A binder for the bacterial sulfur carrier protein ThiS has to cope with mixed chemistry. At the site considered here, short strands carry mostly nonpolar side chains, while the loops around them present glycines, serines and arginines. Covering nonpolar surface generally favors association, but any polar group that loses its water needs a new partner.

The target sequence was: MRLIVNGRHQTRPDSCSVAALVAEITDAHRGVAVAVNGSVVPRSTWAQVGLADGDAVEVLTAAQGG

The starting design, a helical minibinder of 83 residues, was: MNKEEFLDLLIEFINKQTRKYAKIIKEKGMTEKELDEAINEVREAAKILIKENGFKPEEVREDLEALLAVMRNVLLKKIKANQ

Modelled complex:
Amino acid sequence: MRLIVNGRHQTRPDSCSVAALVAEITDAHRGVAVAVNGSVVPRSTWAQVGLADGDAVEVLTAAQGG
Amino acid sequence: MNKEEFLDLLIEFINKQTRKYAKIIKEKGMTEKELDEAINEVREAAKILIKENGFKPEEVREDLEALLAVMRNVLLKKIKANQ
Repeated sequence: MRLIVNGRHQTRPDSCSVAALVAEITDAHRGVAVAVNGSVVPRSTWAQVGLADGDAVEVLTAAQGG
Repeated sequence: MNKEEFLDLLIEFINKQTRKYAKIIKEKGMTEKELDEAINEVREAAKILIKENGFKPEEVREDLEALLAVMRNVLLKKIKANQ
């Protein structure tokens, strides 16, 4: 599976949730926002939302926006 | 409404604003200065929404700023793609 994460191409296993991707990028549990294809994904759904080939994902913290 | 339910509502508000400005960028374009002004307007509107739902802005400040950062980044990419 090929993703675009924060503007960079990545190759990943076939099965990957938003939660799994976020865990690889940051240990933060507060002030983290994730968008898939331009839409923010609620934190409560991260474990259930699967990523598909070609998805564009933004993962940012409050510090990166501040 | 508990904080987690409110954050879902705030996310929906941010997504709606993102779609609104994405349409403006596509139809008319937008400068980065205009984007930053739009983000500030959305921040102030979000603070009102926060207070209306019984929260202090400080209670959700980190979550709000992360959402605004994602919104800005999504829209900035659309601005650059439109150039």

It met the target with its first and third helices. All structures and binding changes described here were predicted by a computational model, not observed in experiments. Each variant was made from the best design so far and compared with it.

The first mutation, N15V, replaced an asparagine in helix 1 that lay against the target's Ser39 and Val40 and hydrogen-bonded to the Val40 backbone. Following N15V, the binder was predicted to bind far less tightly, and the starting design was retained. The variant could not be placed reliably on the target, so its contacts were unknown. A valine side chain cannot form hydrogen bonds, which suggests that the link to the backbone was an important anchor.

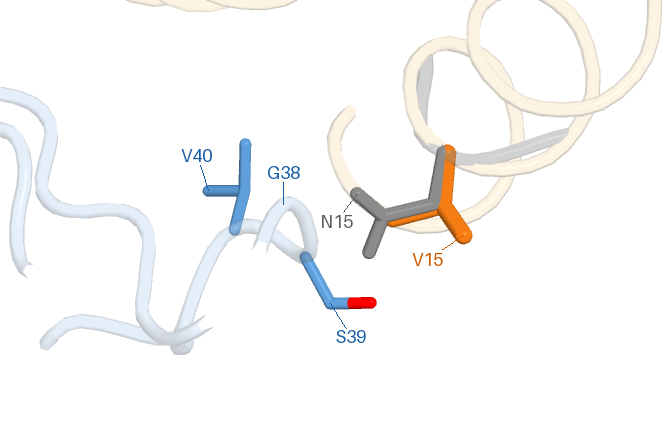
N15V is laid onto the earlier design's pose, with the old side chain in gray, the new one in orange, and target Gly38, Ser39 and Val40 in blue. In every panel, a dashed line is a polar contact in that particular model; the discussion ignores those that don't recur across predictions.

In helix 3, N73E changed an asparagine that hydrogen-bonded to target Glu58 and touched Leu60. After this mutation, the modelled binder held on more tightly, and N73E was carried forward. Glutamate kept the Leu60 contact but lost the hydrogen bond. The contacts did not explain the gain, particularly as an acid now sat near another acid.

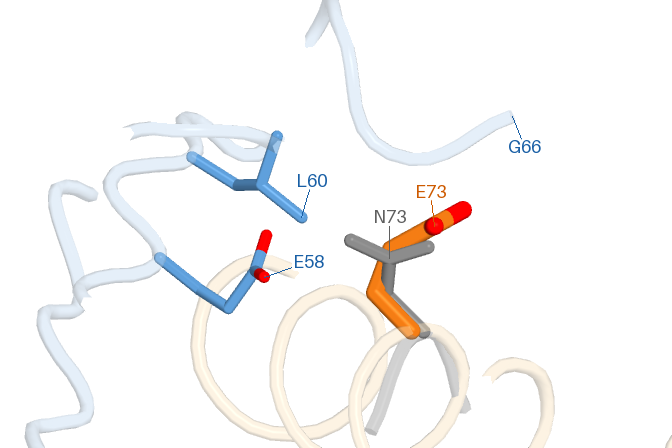
N73E is shown with target Glu58, Leu60 and Gly66.

Consider T18I, at a helix 1 threonine that only grazed target Gly38. It improved predicted binding greatly and joined the best design so far. Isoleucine made light contact with target Gly38 and Val40. A nonpolar side chain may have suited the neighborhood of Val40, or steadied the helix, although such slight contacts hardly accounted for so large an effect.

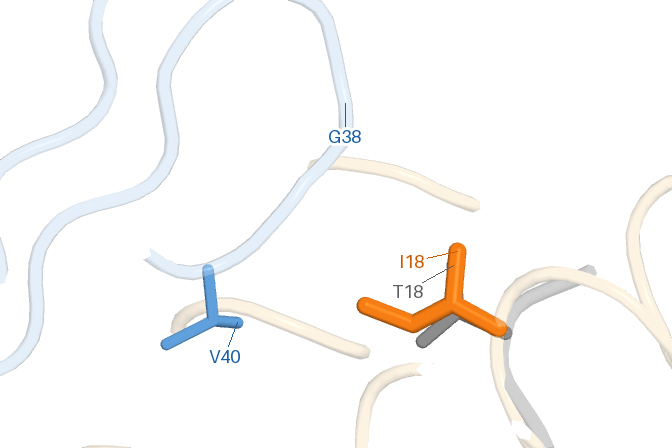
T18I is shown with target Gly38 and Val40.

D63H altered a helix 3 aspartate that hydrogen-bonded to the backbone of target Gly31. Incorporating it reduced the computed affinity, so aspartate stayed. Histidine rested against target Arg30 and Gly31 without that bond, and the packing was apparently poor compensation.

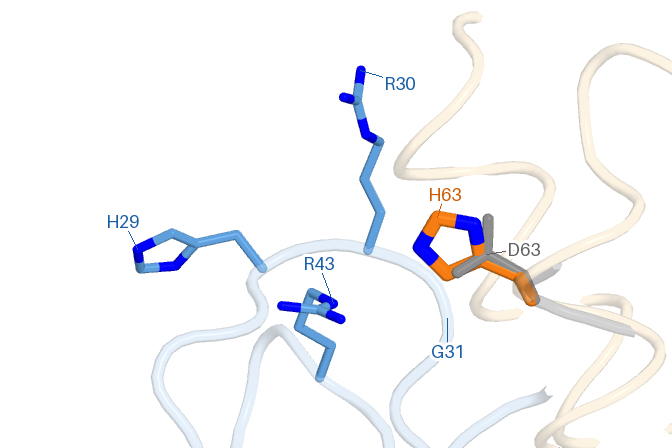
D63H is shown with target His29, Arg30, Gly31 and Arg43.

E65I replaced a helix 3 glutamate that leaned on target Ala62. As far as predicted binding went, the mutation was beneficial, and it was kept. Isoleucine touched both Ala62 and Gly65 of the target. Neither offers a charge to pair with glutamate, so a hydrocarbon side chain was plausibly the better match.

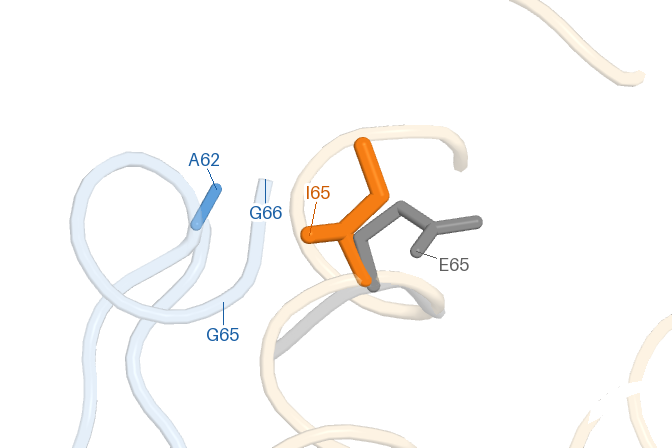
E65I is shown with target Ala62, Gly65 and Gly66.

D63W put tryptophan in place of the aspartate bonded to the target's Gly31 backbone. Following this mutation, the binder was expected to bind less tightly, and the variant was set aside. Tryptophan spread across target His29, Arg30, Gly31, Val32 and Arg43. Elsewhere, binder Asp8 gained a hydrogen bond to the target's Arg43 backbone, and binder Glu62 reached Arg30. Even this broader contact seemed unable to replace the aspartate's hydrogen bond and charge.

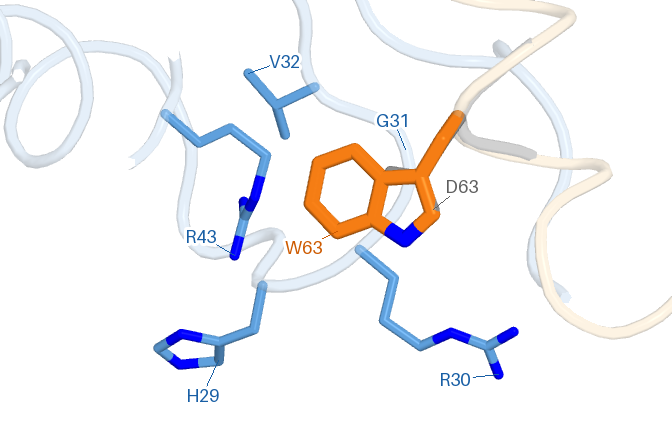
D63W is shown with target His29, Arg30, Gly31, Val32 and Arg43.

K3E and I11V came together in helix 1, where Lys3 had no lasting target contact and Ile11 sat against target Val40 and Pro42. After both mutations, the binder was predicted to hold on more tightly, and both were carried forward. Val11 kept the same partners, while Glu3 formed a salt bridge with target Arg30. That arginine lost its salt bridge to binder Glu62, but gained packing and a salt bridge with binder Asp63 and a hydrogen bond to the backbone of binder Glu59. This network was a likely source of the gain, though neither mutation was tested alone.

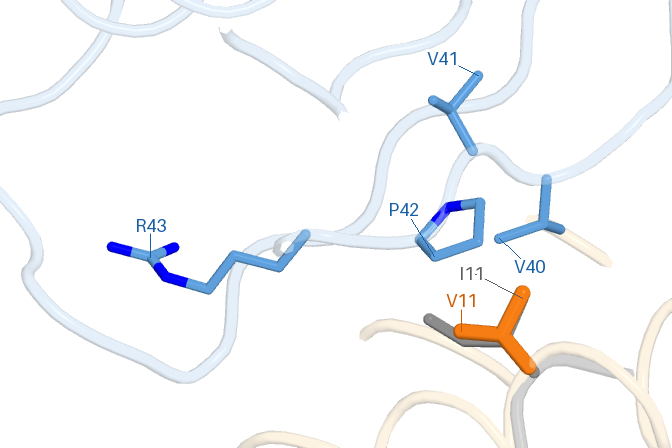
I11V is shown with target Val40, Val41, Pro42 and Arg43.

E3W and V60W replaced the glutamate paired with target Arg30 and a helix 3 valine that brushed the same arginine. Considered together, they worsened predicted binding and were dropped. Neither tryptophan made a stable target contact. Arg30 returned to binder Glu62 and lost its links to Glu59 and Asp63. Dismantling that network probably hurt, but the cost could not be divided between the mutations.

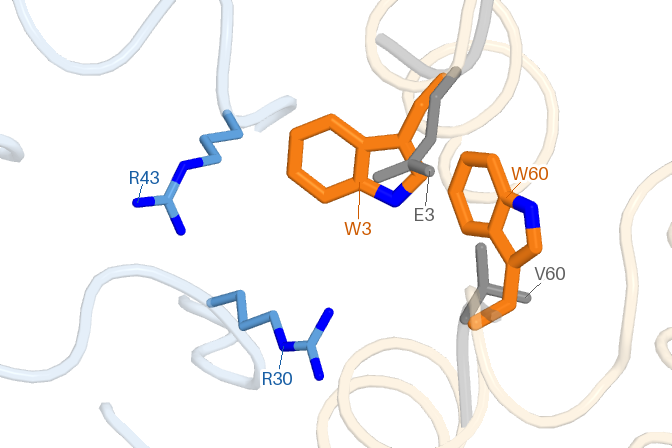
E3W and V60W are shown with target Arg30 and Arg43.

V70A shortened a helix 3 valine that covered Ala33, Ala35 and Leu60 on the target's strands. Incorporating it left the computed affinity about the same, and valine was retained. Alanine touched only Leu60, and binder Asp63 no longer packed against target Arg30. The lost contacts seemingly mattered little, or alanine's preference for helices offset them.

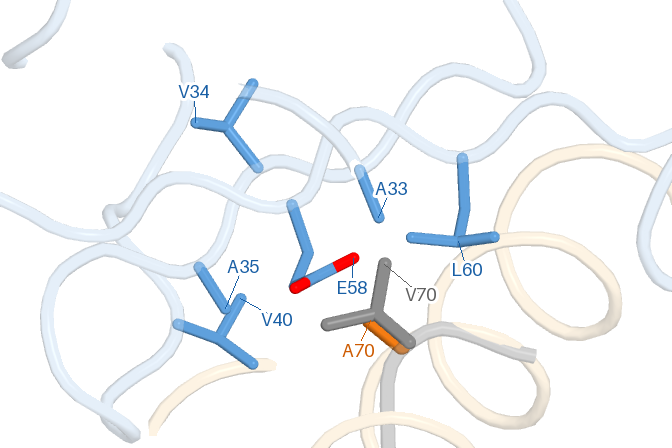
V70A is shown with target residues including Ala33, Ala35 and Leu60.

E62R and K77T changed two helix 3 residues, a glutamate touching target Ala62 and a lysine salt-bridged to target Glu58. For predicted binding, the pair was roughly neutral and was not adopted. Arginine still touched Ala62, threonine had no persistent partner, and binder Glu73 settled against target Leu60. The salt bridge appeared dispensable, unless the other changes masked its loss.

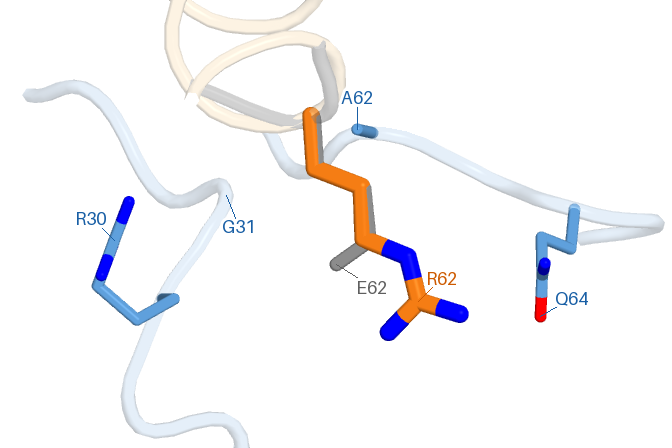
E62R is shown with target Arg30, Gly31, Ala62 and Gln64.

E59R reversed the charge of a helix 3 residue whose backbone hydrogen-bonded to target Arg30. Following E59R, the binder was predicted to bind about as tightly as the best design so far, which stood. The bond survived, as might be expected of one made by the main chain, although binder Asp63 lost its packing against Arg30.

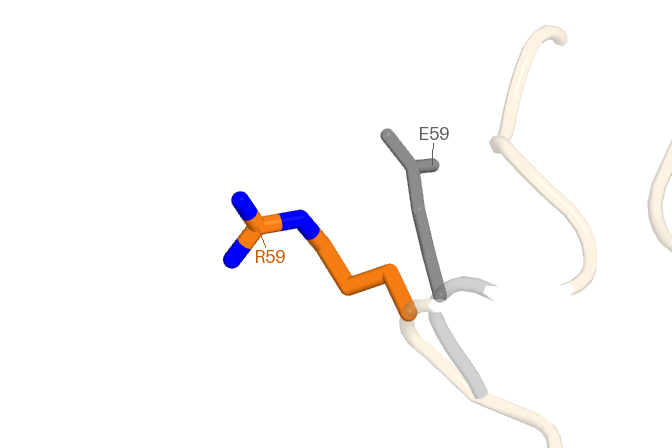
E59R is shown with no target residue close enough to draw.

I48R changed a helix 2 isoleucine with no regular target contact. After this mutation, the modelled grip was about the same, and isoleucine stayed. Arginine found no partner either, presumably because the position lay away from the interface. Binder Asp63 again lost its packing against target Arg30, at no evident cost.

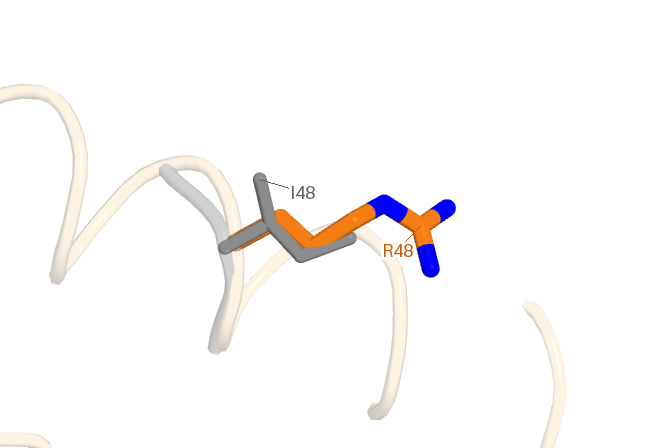
I48R is shown without any nearby target residue.

Consider K77N, which exchanged the lysine paired with target Glu58 for asparagine. It left predicted binding essentially alone and was not kept. A hydrogen bond to Glu58 replaced the salt bridge, suggesting that a positive charge was unnecessary here.

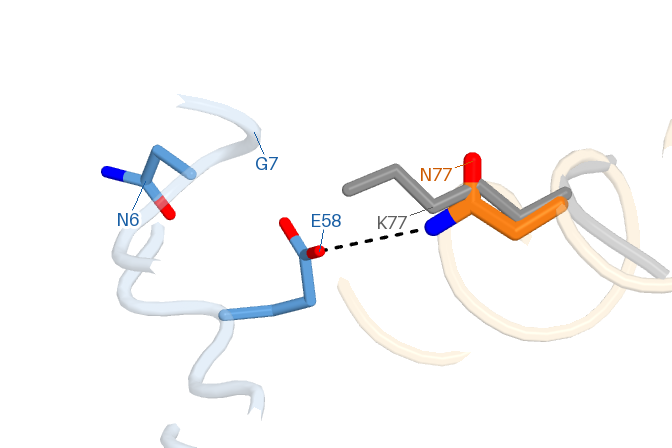
K77N is shown with target Asn6, Gly7 and Glu58.

E3W and V70L replaced the glutamate bridging to target Arg30 and the valine over target Ala33, Ala35 and Leu60. Incorporating both reduced the predicted affinity, and neither was retained. Tryptophan lay against Arg30 without a salt bridge. Leucine additionally reached target Val34, Val40 and Glu58, but binder Ala66 parted from target Ala33, and binder Ala69 from target Leu60. The larger side chain may have propped the helix away from the strands, though the lost charge pair could equally have been responsible.

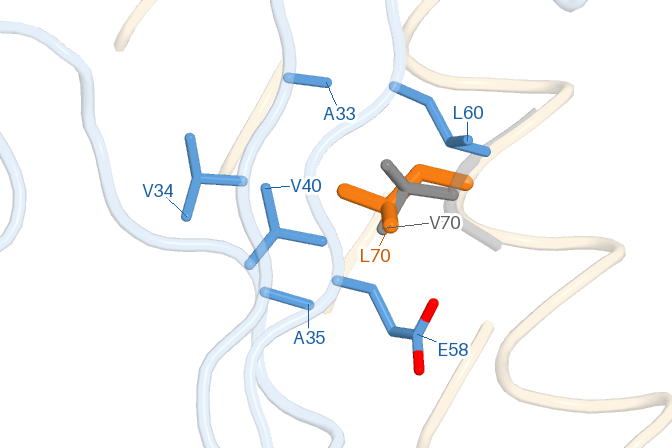
V70L is shown with target Ala33, Val34, Ala35, Val40, Glu58 and Leu60.

D63L removed the aspartate that by now packed and paired with target Arg30 while bonding to the Gly31 backbone. As far as modelled binding went, it was detrimental, and aspartate remained. Leucine merely skimmed target Gly31 and Val32, and binder Glu3 and Glu59 also lost their bonds to Arg30. Like histidine and tryptophan, leucine probably failed to reproduce what a compact carboxylate offered this loop.

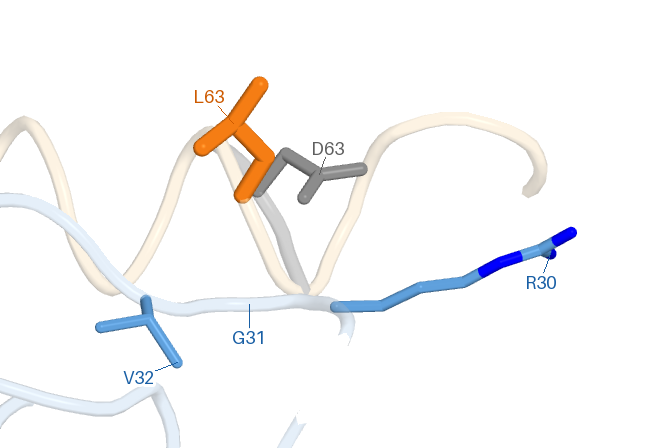
D63L is shown with target Arg30, Gly31 and Val32.

K77D put an acid in place of the lysine salt-bridged to target Glu58. Following this reversal, the binder was expected to bind about as tightly as before, and lysine stayed. Aspartate sat near the like charge of Glu58, while binder Glu73 gained contact with target Leu60. Water may have screened these charges, which would also fit the tolerance of asparagine and threonine here.

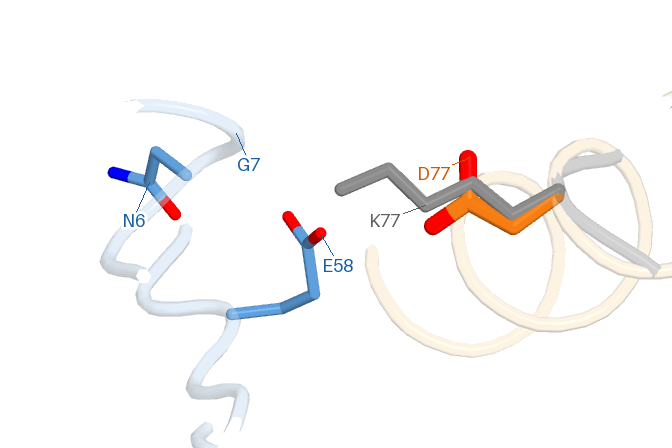
K77D is shown with target Asn6, Gly7 and Glu58.

F6L changed a helix 1 phenylalanine that had no sustained contact with ThiS. After F6L, the binder held on about as tightly in the prediction, and the mutation was left out. Leucine did not engage the target either, the likely reason that little changed.

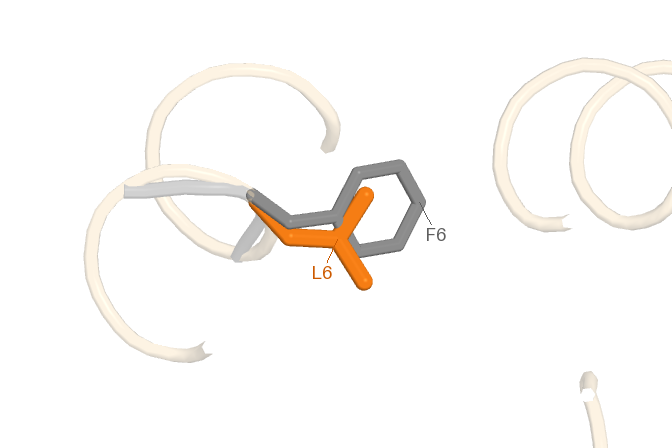
F6L is shown with no target residue in drawing range.

Consider E59Q, at the glutamate whose main chain bonded to target Arg30. It made little difference to computed binding and was not adopted. As with arginine here, the backbone bond persisted while binder Asp63 lost its packing against Arg30, implying that this side chain's charge mattered little.

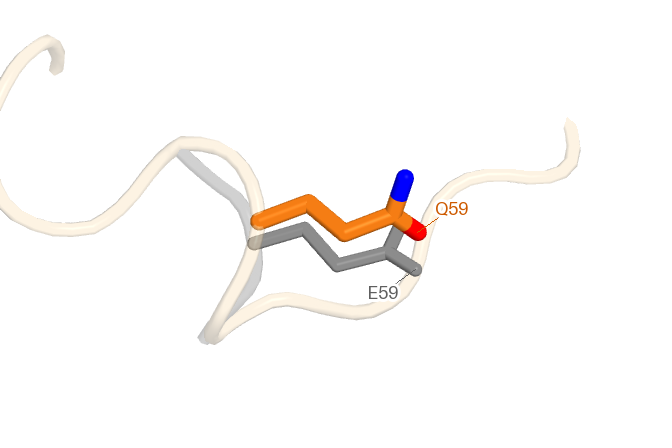
E59Q is shown without any nearby target residue.

E4I and D8L replaced two helix 1 acids, of which Glu4 rested on target Ser44 and Asp8 hydrogen-bonded to it. For predicted binding, the combination was about neutral, leaving the best design so far unchanged. Isoleucine scarcely reached Ser44, and leucine met target Pro42. Binder Asn15 gained contact with target Ser39, while binder Asp63 lost packing against target Arg30. New nonpolar contact may have balanced the lost hydrogen bond.

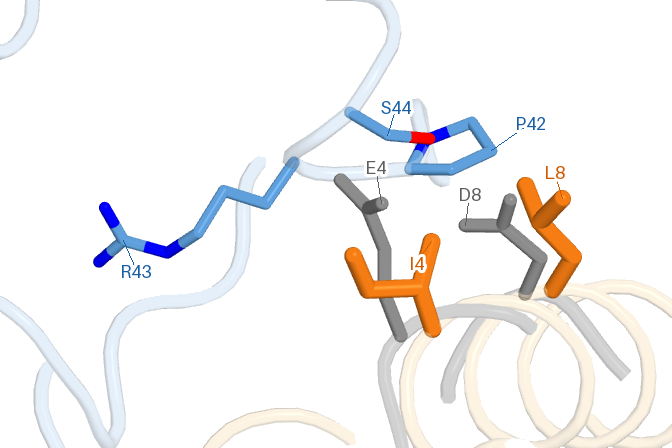
E4I and D8L are shown with target Pro42, Arg43 and Ser44.

The best design overall carried K3E, I11V, T18I, E65I and N73E. It was predicted to bind far better than the start, with a confidently modelled interface.

Its sequence was: MNEEEFLDLLVEFINKQIRKYAKIIKEKGMTEKELDEAINEVREAAKILIKENGFKPEEVREDLIALLAVMREVLLKKIKANQ

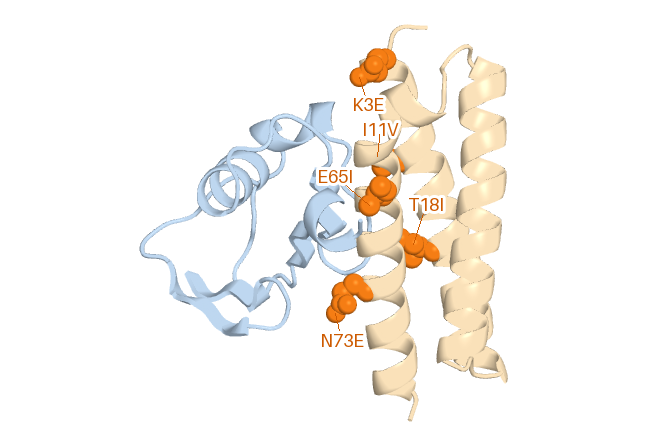
The whole final complex is shown with the target in pale blue, the binder in pale orange, and side chains that differ from the start as orange spheres.

The predictions favored a binder with polar anchors on the target's loops: Asn15 bonding to the backbone of target Val40, and Asp63 engaging target Gly31 and Arg30. Binder Glu3 also paired with that arginine, although it was only ever changed alongside another position. Between the anchors, binder Ala66, Leu67, Ala69 and Val70 covered the nonpolar strands, with alanine also tolerated at position 70, while Val11 lay on target Val40 and Pro42. Isoleucine was favored at binder position 65 and especially at 18, and glutamate at 73 for unclear reasons.

Binder positions 6, 48, 59 and 77 tolerated the substitutions tried, even charge reversal at the last two. The predictions argued against trading either anchor for a nonpolar or aromatic side chain, and against combining tryptophan at position 3 with extra bulk at 60 or 70. On this target, touching more surface did not make up for losing well-placed polar interactions.